Researcher: This site on a helix-turn-helix domain-containing protein from Flavobacteriales mixes greasy side chains with acidic and basic ones, so a binder has to cover hydrophobic surface without stranding charges. The target is: MMIEFISITERIQYIIDNQYNENQKKFAESIGFSPQVVSNIVSGRKSKPSFDVLNAIISTNDDINARWLLTGKGEILKQEQPKQEVANIDYKEKYYKALEKNTELHERIDALQQKLLDSASNMEDNMNRSVG

The starting antibody Fv, numbered sequentially along each chain, is: VH: EVQLVQSGAEVKKPGASVKVSCKASGYKYKLLPIHWVRQAPGQGLEWIGGIKPRPGEAFYRRKFQGRVTMTADTSTSTVYMELSSLRSEDTAVYYCARVSPVGNALDYWGQGTLVTVSS VL: DVQVTQSPSSLSASVGDRVTITCRSSESIDPDDPYNFLSWYLHKPGKAPQLLIYEISNRASGVPDRFSGSGSGTDFTLTISSLQPEDFATYYCQQTTENGMTFGQGTKVEIK

Computed backbone of the complex, before any changes:
């Protein structure tokens, strides 16, 4: 039997309950999907979120850490970067470097999304191979 | 504030059953699994199993499969662990603990329930 | 099933000492594996266990900076940089996998 202590569907329910005050309908509308789509996911009955749903959740909730949503690893909320209040002319370069790092992180998140989705697919295909 | 409050100590004879309760408060009870861990005298911590209150799905360590049942009552935010066919080696302090949504660690623990099994 | 072995079983140290406890897992841990987690706990007699470290190296809320976790693969370490009187306790590493939770046997830290 494969034990999943907190799965992606429970993490989605956590977002609904804490960011949307338990309002599934409001959450569904915010990400551009029907309440039924959201209900099928959070029911926990092996309905895996589609790529489109996951992308919409991450895009709409940009303060949520995508790595945590997809893997359960890391903090739930992104840490805000300290503001660079130094009154100097090099802040443009620091912003450019931060933007470059953000692009790199998005590429790595995309790779992790695919790895997680492939892993979840493999587990569903191989349910009888669970080792006790 | 997150609290897990357990039922009181129990004294049982071999062959009997014990049912320990764990009431959760201070967070949305249905969100996070509750797991049970015990410590026998002079021993380390031993995981027994856990339950997701929604939909009430339980998972048991193989050693306890067939002797343990975990249930949840969502109306009272309470989970229960029942251990049957008790033996003297089941004498232990039994803890419930909440699984954190971050890192899948046990972040909040109940105060513990001493179960003594003696002939 | 995954096995987790701690070393040493016990130790004695003075206040201010650096203390290192090791944990070895029978299976390599990929930090990005969504089914595999490693944590450290503190347990004092008569009290519930307390989470110290989750995901190998992250301190739980309220845990002092003197506690740190590290490691990769199969070998993991809890370090107390400057032992305090309140730190005498038994320490457990714990691994979560798709098969459940496994605790190490514990390391008892006694202050001289």
């Amino acid at each position: 039997m494969m034990i999943e202590f907190i799965s992606i569907t429970e993490r989605i329910q956590y977002i609904i309950d804490n960011q949307y005050n338990e309002n599934q309908k409001k959450f569904a509308e915010s990400i551009g999907f029907s309440p039924q789509v959201v209900s099928n996911i959070v029911s926990g009955r092996k309905s895996k979120p589609s790529f489109d749903v996951l992308n919409a959740i991450i895009s709409t909730n940009d303060d949520i850490n995508a790595r945590w949503l997809l893997t359960g690893k890391g903090e739930i909320l992104k840490q805000e970067q300290p503001k660079q209040e130094v009154a100097n002319i090099d802040y443009k370069e620091k912003y450019y470097k931060a933007l470059e790092k953000n692009t790199e992180l998005h590429e790595r998140i995309d790779a992790l999304q695919q790895k997680l989705l492939d892993s979840a697919s493999n587990m569903e295909d191989n349910m009888n191979r669970s080792v006790g | 504030e997150v609290q897990l409050v357990q039922s009181g100590a129990e004294v049982k004879k071999p062959g009997a059953s014990v049912k320990v309760s764990c009431k959760a408060s201070g967070y949305k009870y249905k969100l996070l699994p509750i797991h049970w861990v015990r410590q026998a005298p002079g021993q380390g911590l031993e995981w027994i199993g856990g339950i997701k209150p929604r939909p009430g799905e339980a998972f048991y360590r193989r050693k306890f499969q067939g002797r343990v049942t975990m249930t949840a009552d969502t109306s009272t935010s309470t989970v229960y662990m029942e251990l049957s066919s008790l033996r003297s080696e089941d004498t232990a302090v039994y803890y419930c603990a909440r699984v954190s949504p971050v890192g899948n660690a046990l972040d909040y623990w109940g105060q513990g329930t001493l179960v003594t099994v003696s002939s | 099933d995954v096995q987790v072995t701690q070393s040493p079983s016990s130790l004695s140290a003075s206040v201010g000492d650096r203390v290192t406890i090791t944990c070895r897992s029978s299976e390599s841990i990929d930090p990005d594996d969504p089914y595999n987690f490693l944590s450290w706990y503190l347990h004092k007699p008569g009290k519930a266990p307390q989470l110290l470290i989750y995901e190998i190296s992250n301190r739980a809320s309220g845990v002092p900076d003197r506690f740190s976790g590290s490691g990769s693969g199969t070998d993991f370490t809890l370090t107390i940089s400057s032992l305090q009187p309140e730190d005498f306790a038994t320490y457990y590493c714990q691994q979560t996998t798709e098969n459940g939770m496994t605790f190490g046997q514990g390391t008892k830290v006694e202050i001289k």

Modeller: All structures and binding outcomes here are computed, not measured. Residues marked heavy or light are the antibody's, and the rest are the target's. Each mutant is compared with the reference, the best design so far.

Researcher: What does heavy Tyr29Asn/Leu31Tyr do in CDR-H1?

Modeller: It is predicted to bind more tightly and becomes the reference. Neither old residue holds a steady contact, whereas heavy Asn29 rests against Tyr14 and heavy Tyr31 against Gln13. Engaging this target helix probably helps, though neither swap can be credited alone.

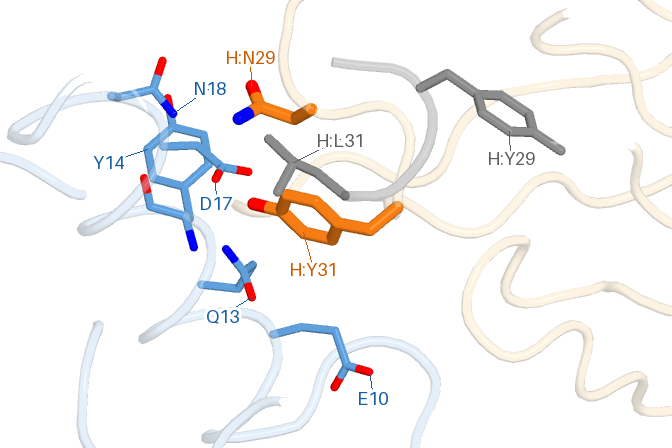
Heavy Tyr29Asn/Leu31Tyr near Gln13 and Tyr14, with old side chains gray, new ones orange and target residues blue. Only one of the repeated predictions is pictured each time, with dashes for its possible hydrogen bonds; the text follows the consensus of the predictions, so the two can differ.

Researcher: And heavy Asn29Arg/Leu32Tyr, in the same loop?

Modeller: Predicted binding is weaker. Heavy Leu32 only grazes Ile6, and its replacement reaches Tyr14, but heavy Arg29 loses the asparagine's contact with that ring. Arginine may be too long to settle there.

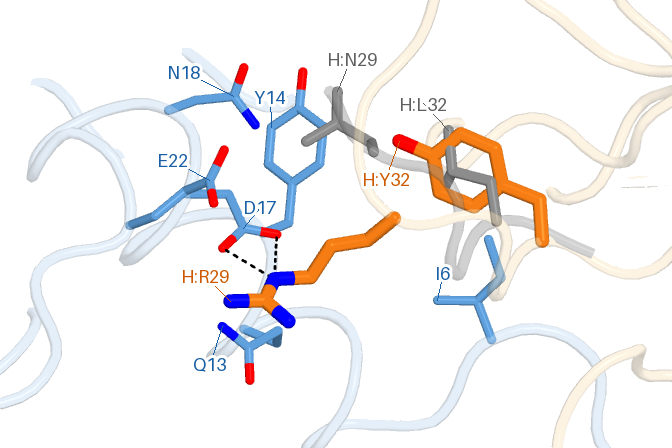
Heavy Asn29Arg/Leu32Tyr beside target Ile6, Tyr14 and Asp17.

Researcher: What about light Tyr35Glu/Phe37Tyr in CDR-L1?

Modeller: This mutant is predicted to bind more weakly. Light Tyr35 lies against Met2 and Glu4 and hydrogen-bonds to Asn102, while glutamate only skims the target. Light Tyr37 keeps the contact with Lys73 but not Gly72. Trading a ring for an acid near Glu4 is a plausible cost.

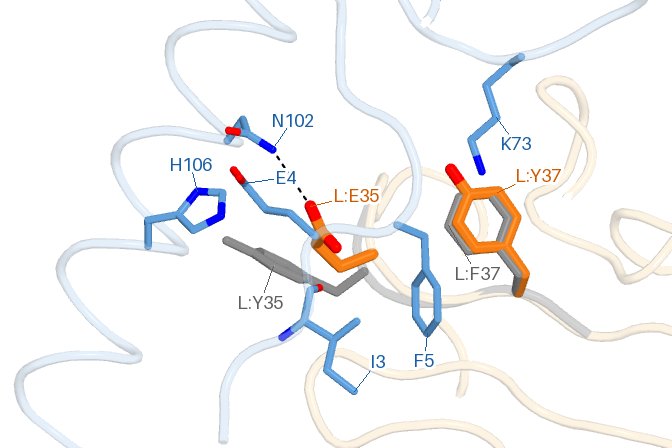
Light Tyr35Glu/Phe37Tyr with target Glu4, Lys73 and Asn102.

Researcher: How does heavy Asn104Tyr/light Glu98Lys fare, changing both CDR3 loops?

Modeller: It weakens predicted binding. Heavy Tyr104 keeps the contact with Ile6, adds a hydrogen bond to its backbone and reaches Phe5. Light Lys98 preserves the glutamate's contacts with Met2 and Ile3. Heavy Pro33 leaves Phe5, but the contacts do not clearly explain the result.

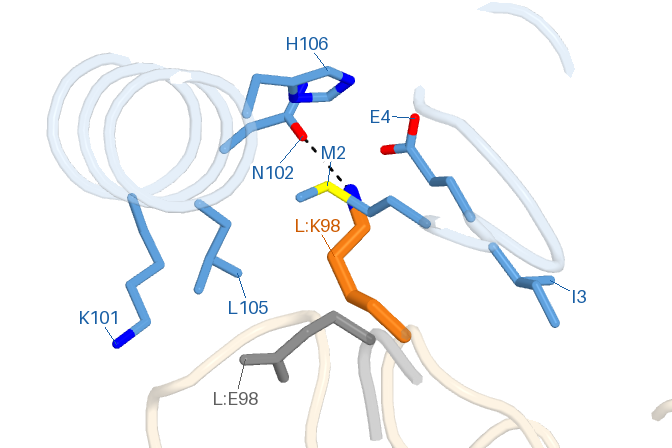
Light Glu98Lys near target Met2, Ile3 and Leu105.

Researcher: Suppose the pair is heavy Tyr31Leu/Asn104Tyr.

Modeller: Predicted binding is far weaker, and no reliable pose emerges from which to read contacts. Since both mutants carrying heavy Tyr104 lose, that ring may fit poorly. The larger drop here hints that heavy Tyr31, which sits on Gln13, also matters.

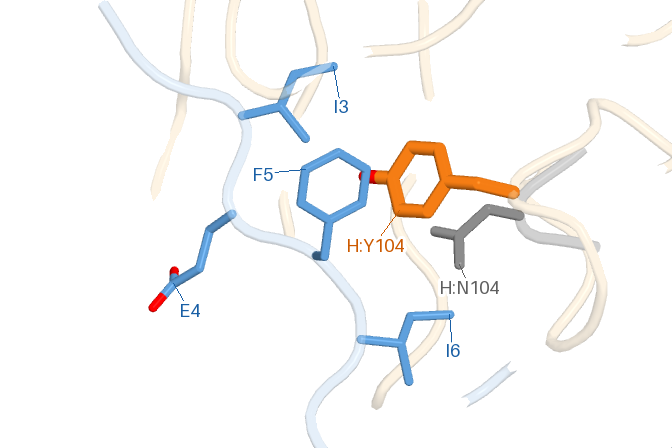
Heavy Asn104Tyr with target Phe5 and Ile6.

Researcher: What happens with light Asp30Arg/Thr97Val, in CDR-L1 and CDR-L3?

Modeller: The pair is predicted to bind more weakly. Light Arg30 turns a glancing contact with Lys73 into a backbone hydrogen bond, and light position 97 stays peripheral. However, light Asp33 loses its salt bridge to Lys101. Positive charge may be unwelcome in a loop facing several lysines.

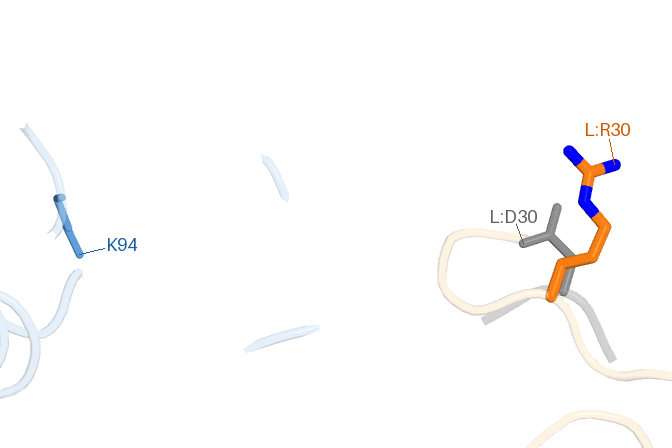
Light Asp30Arg near target Lys94.

Researcher: And heavy Asn29Ser/Pro55Tyr, spanning CDR-H1 and CDR-H2?

Modeller: Predicted binding is stronger, so this is the new reference. Heavy Ser29 exchanges packing against Tyr14 for a hydrogen bond to Asp17. Where heavy Pro55 merely brushes Lys46, tyrosine lies along Ser43 and Gly44 and hydrogen-bonds to their backbone. Either swap could supply the gain.

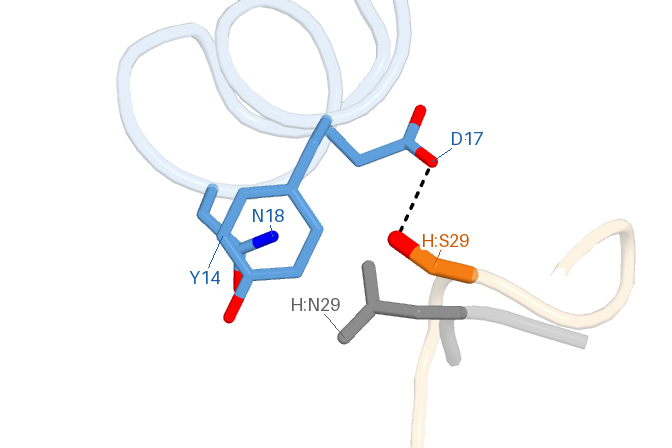
Heavy Asn29Ser beside target Tyr14, Asp17 and Asn18.

Researcher: What comes of light Asn36Arg/Phe37Leu in CDR-L1?

Modeller: Weaker predicted binding. Light Arg36 gives up the asparagine's backbone hydrogen bond with Lys73, although light Leu37 still touches that lysine. The salt bridge from light Asp30 to Lys101 also goes. Again, arginine seems ill suited to this basic patch.

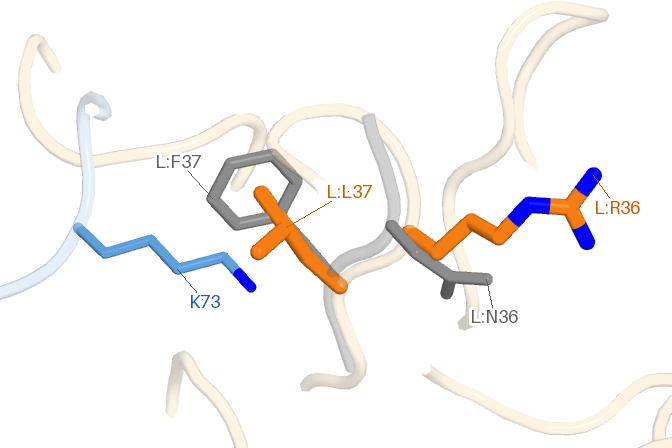
Light Asn36Arg/Phe37Leu around target Lys73.

Researcher: How about heavy Tyr55Asp/light Asn36Glu?

Modeller: Predicted binding is about unchanged, and the reference stays. Heavy Asp55 lets go of Ser43 and Gly44. Light Glu36 keeps the bond with Lys73 and pairs with Lys101, which light Asp30 releases. A loss and a gain may cancel, or neither swap may matter much.

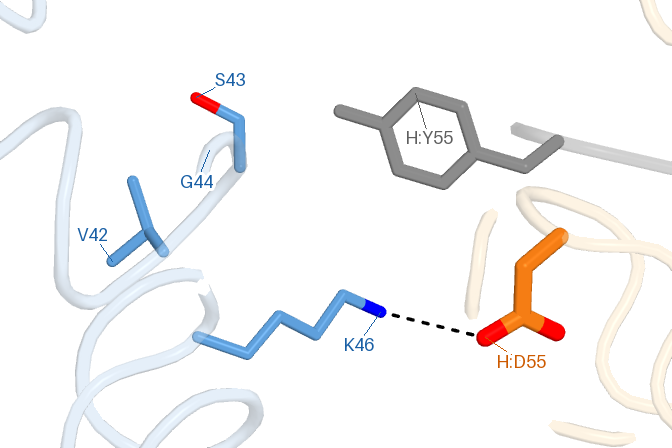
Heavy Tyr55Asp near target Ser43, Gly44 and Lys46.

Researcher: What is the effect of heavy Ser29Met/Phe59His?

Modeller: The mutant is predicted to bind more weakly. Methionine cannot reproduce the serine's hydrogen bond to Asp17 and finds no stable partner. In CDR-H2, heavy Phe59 covers Ile3 and Phe5, whereas the more polar histidine meets only Ile3. Both losses could contribute.

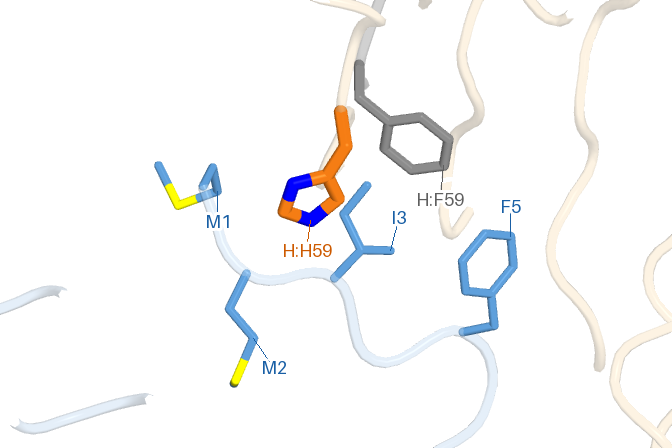
Heavy Phe59His beside target Ile3 and Phe5.

Researcher: And heavy Lys52Ser/light Met101Leu, in CDR-H2 and CDR-L3?

Modeller: Predicted binding comes out weaker. Heavy Lys52 forms a salt bridge with Glu10, hydrogen-bonds to the Glu4 backbone and leans on Phe5. Serine, short and neutral, does none of this. Light Leu101 gains a contact with Phe5, apparently too little to compensate.

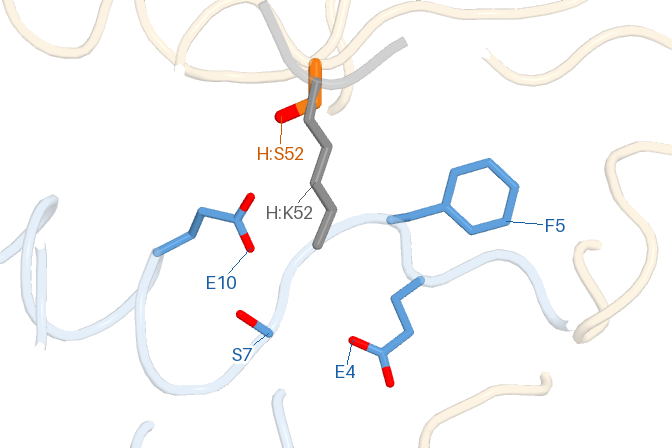
Heavy Lys52Ser with target Glu4, Phe5 and Glu10.

Researcher: What does heavy Ser29Asn/Val99Ile give?

Modeller: It is predicted to bind more tightly and takes over as the reference. Heavy Asn29 leaves Asp17, returns to Tyr14 and hydrogen-bonds to Asn18. In CDR-H3, heavy Val99 touches only Ile6, while isoleucine also reaches Phe5. The extra carbon may improve hydrophobic packing, though its effect is not isolated.

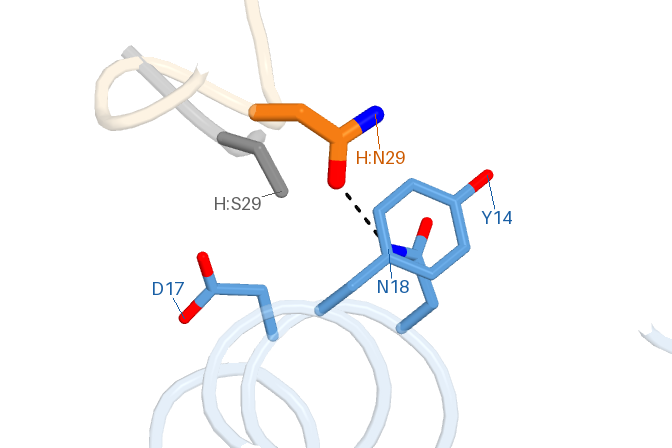
Heavy Ser29Asn near target Tyr14, Asp17 and Asn18.

Researcher: How does heavy Ile99Leu/light Asp33Asn compare?

Modeller: Its predicted binding is weaker. Leucine still meets Phe5 and Ile6, though heavy Trp47 slips off Ile3 and heavy Asn104 off Phe5. Light Asn33 retains the backbone hydrogen bond with Lys73 but loses the salt bridge to Lys101. The missing charge is a likely cause, and the altered branching may add to it.

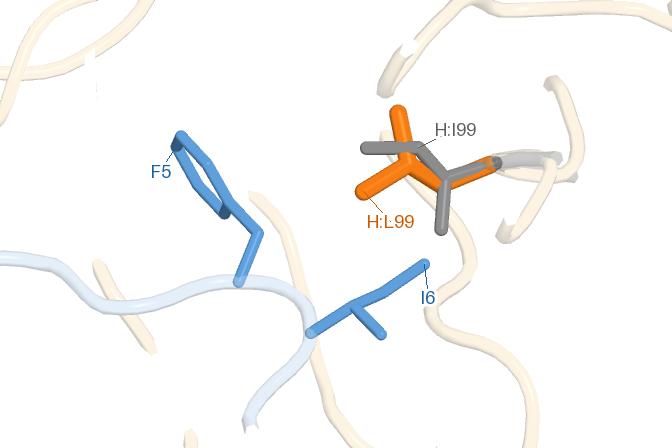
Heavy Ile99Leu beside target Phe5 and Ile6.

Researcher: What about light Tyr35Glu/Tyr54Asn?

Modeller: This pair is predicted to bind more weakly. Light Tyr35 spans the target's N-terminal segment and the helix bearing Lys101, Asn102 and Leu105. Glutamate gains a hydrogen bond to the Phe5 backbone but abandons that helix and sits near the like charge of Glu4. In the framework, light Asn54 loses the tyrosine's hydrogen bond to Glu75, presumably for lack of reach.

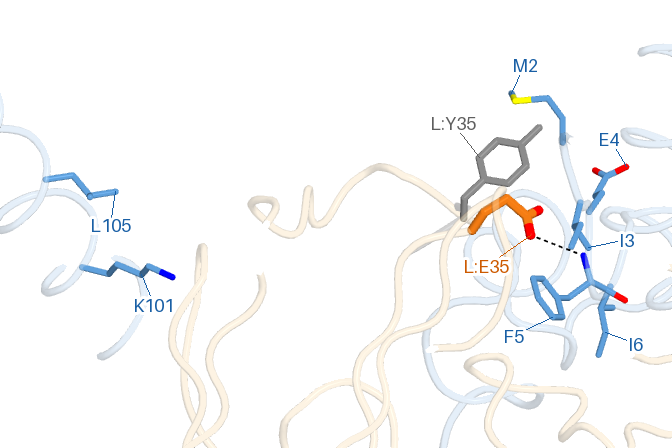
Light Tyr35Glu with target Glu4, Phe5, Lys101 and Leu105.

Researcher: Which design is best overall?

Modeller: The one carrying heavy Tyr29Asn/Leu31Tyr/Pro55Tyr/Val99Ile, with the light chain unchanged. It is predicted to bind far more tightly than the start, with moderate confidence in the modelled interface. Its sequence is: VH: EVQLVQSGAEVKKPGASVKVSCKASGYKNKYLPIHWVRQAPGQGLEWIGGIKPRYGEAFYRRKFQGRVTMTADTSTSTVYMELSSLRSEDTAVYYCARISPVGNALDYWGQGTLVTVSS VL: DVQVTQSPSSLSASVGDRVTITCRSSESIDPDDPYNFLSWYLHKPGKAPQLLIYEISNRASGVPDRFSGSGSGTDFTLTISSLQPEDFATYYCQQTTENGMTFGQGTKVEIK

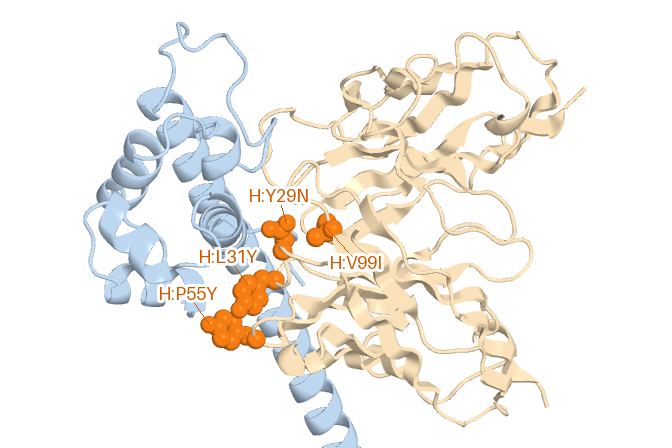
The whole final complex, with the target pale blue, the binder pale orange and side chains that differ from the start as orange spheres.

Researcher: What does this target want from a binder?

Modeller: The swaps come in pairs, so preferences at single positions are inferences. The predictions favor hydrophobic cover over Ile3, Phe5 and Ile6, supplied by residues including heavy Trp47, Phe59 and Ile99, with heavy Lys52 alongside to pair with Glu10. Along the helix from Gln13 to Asn18, they favor a small polar residue at heavy 29 and tyrosine at heavy 31. Tyrosine at heavy 55 fits against Ser43, though its benefit is less certain.

On the light chain, they favor an acidic CDR-L1, with light Asp32 meeting Arg67 and Lys94 and light Asp33 meeting Lys101, plus backbone hydrogen bonds with Lys73. They also favor keeping the rings of light Tyr35, Phe37 and Tyr54. They argue against arginine at light 30 or 36, glutamate at light 35, long side chains at heavy 29, a short neutral one at heavy 52 and tyrosine at heavy 104.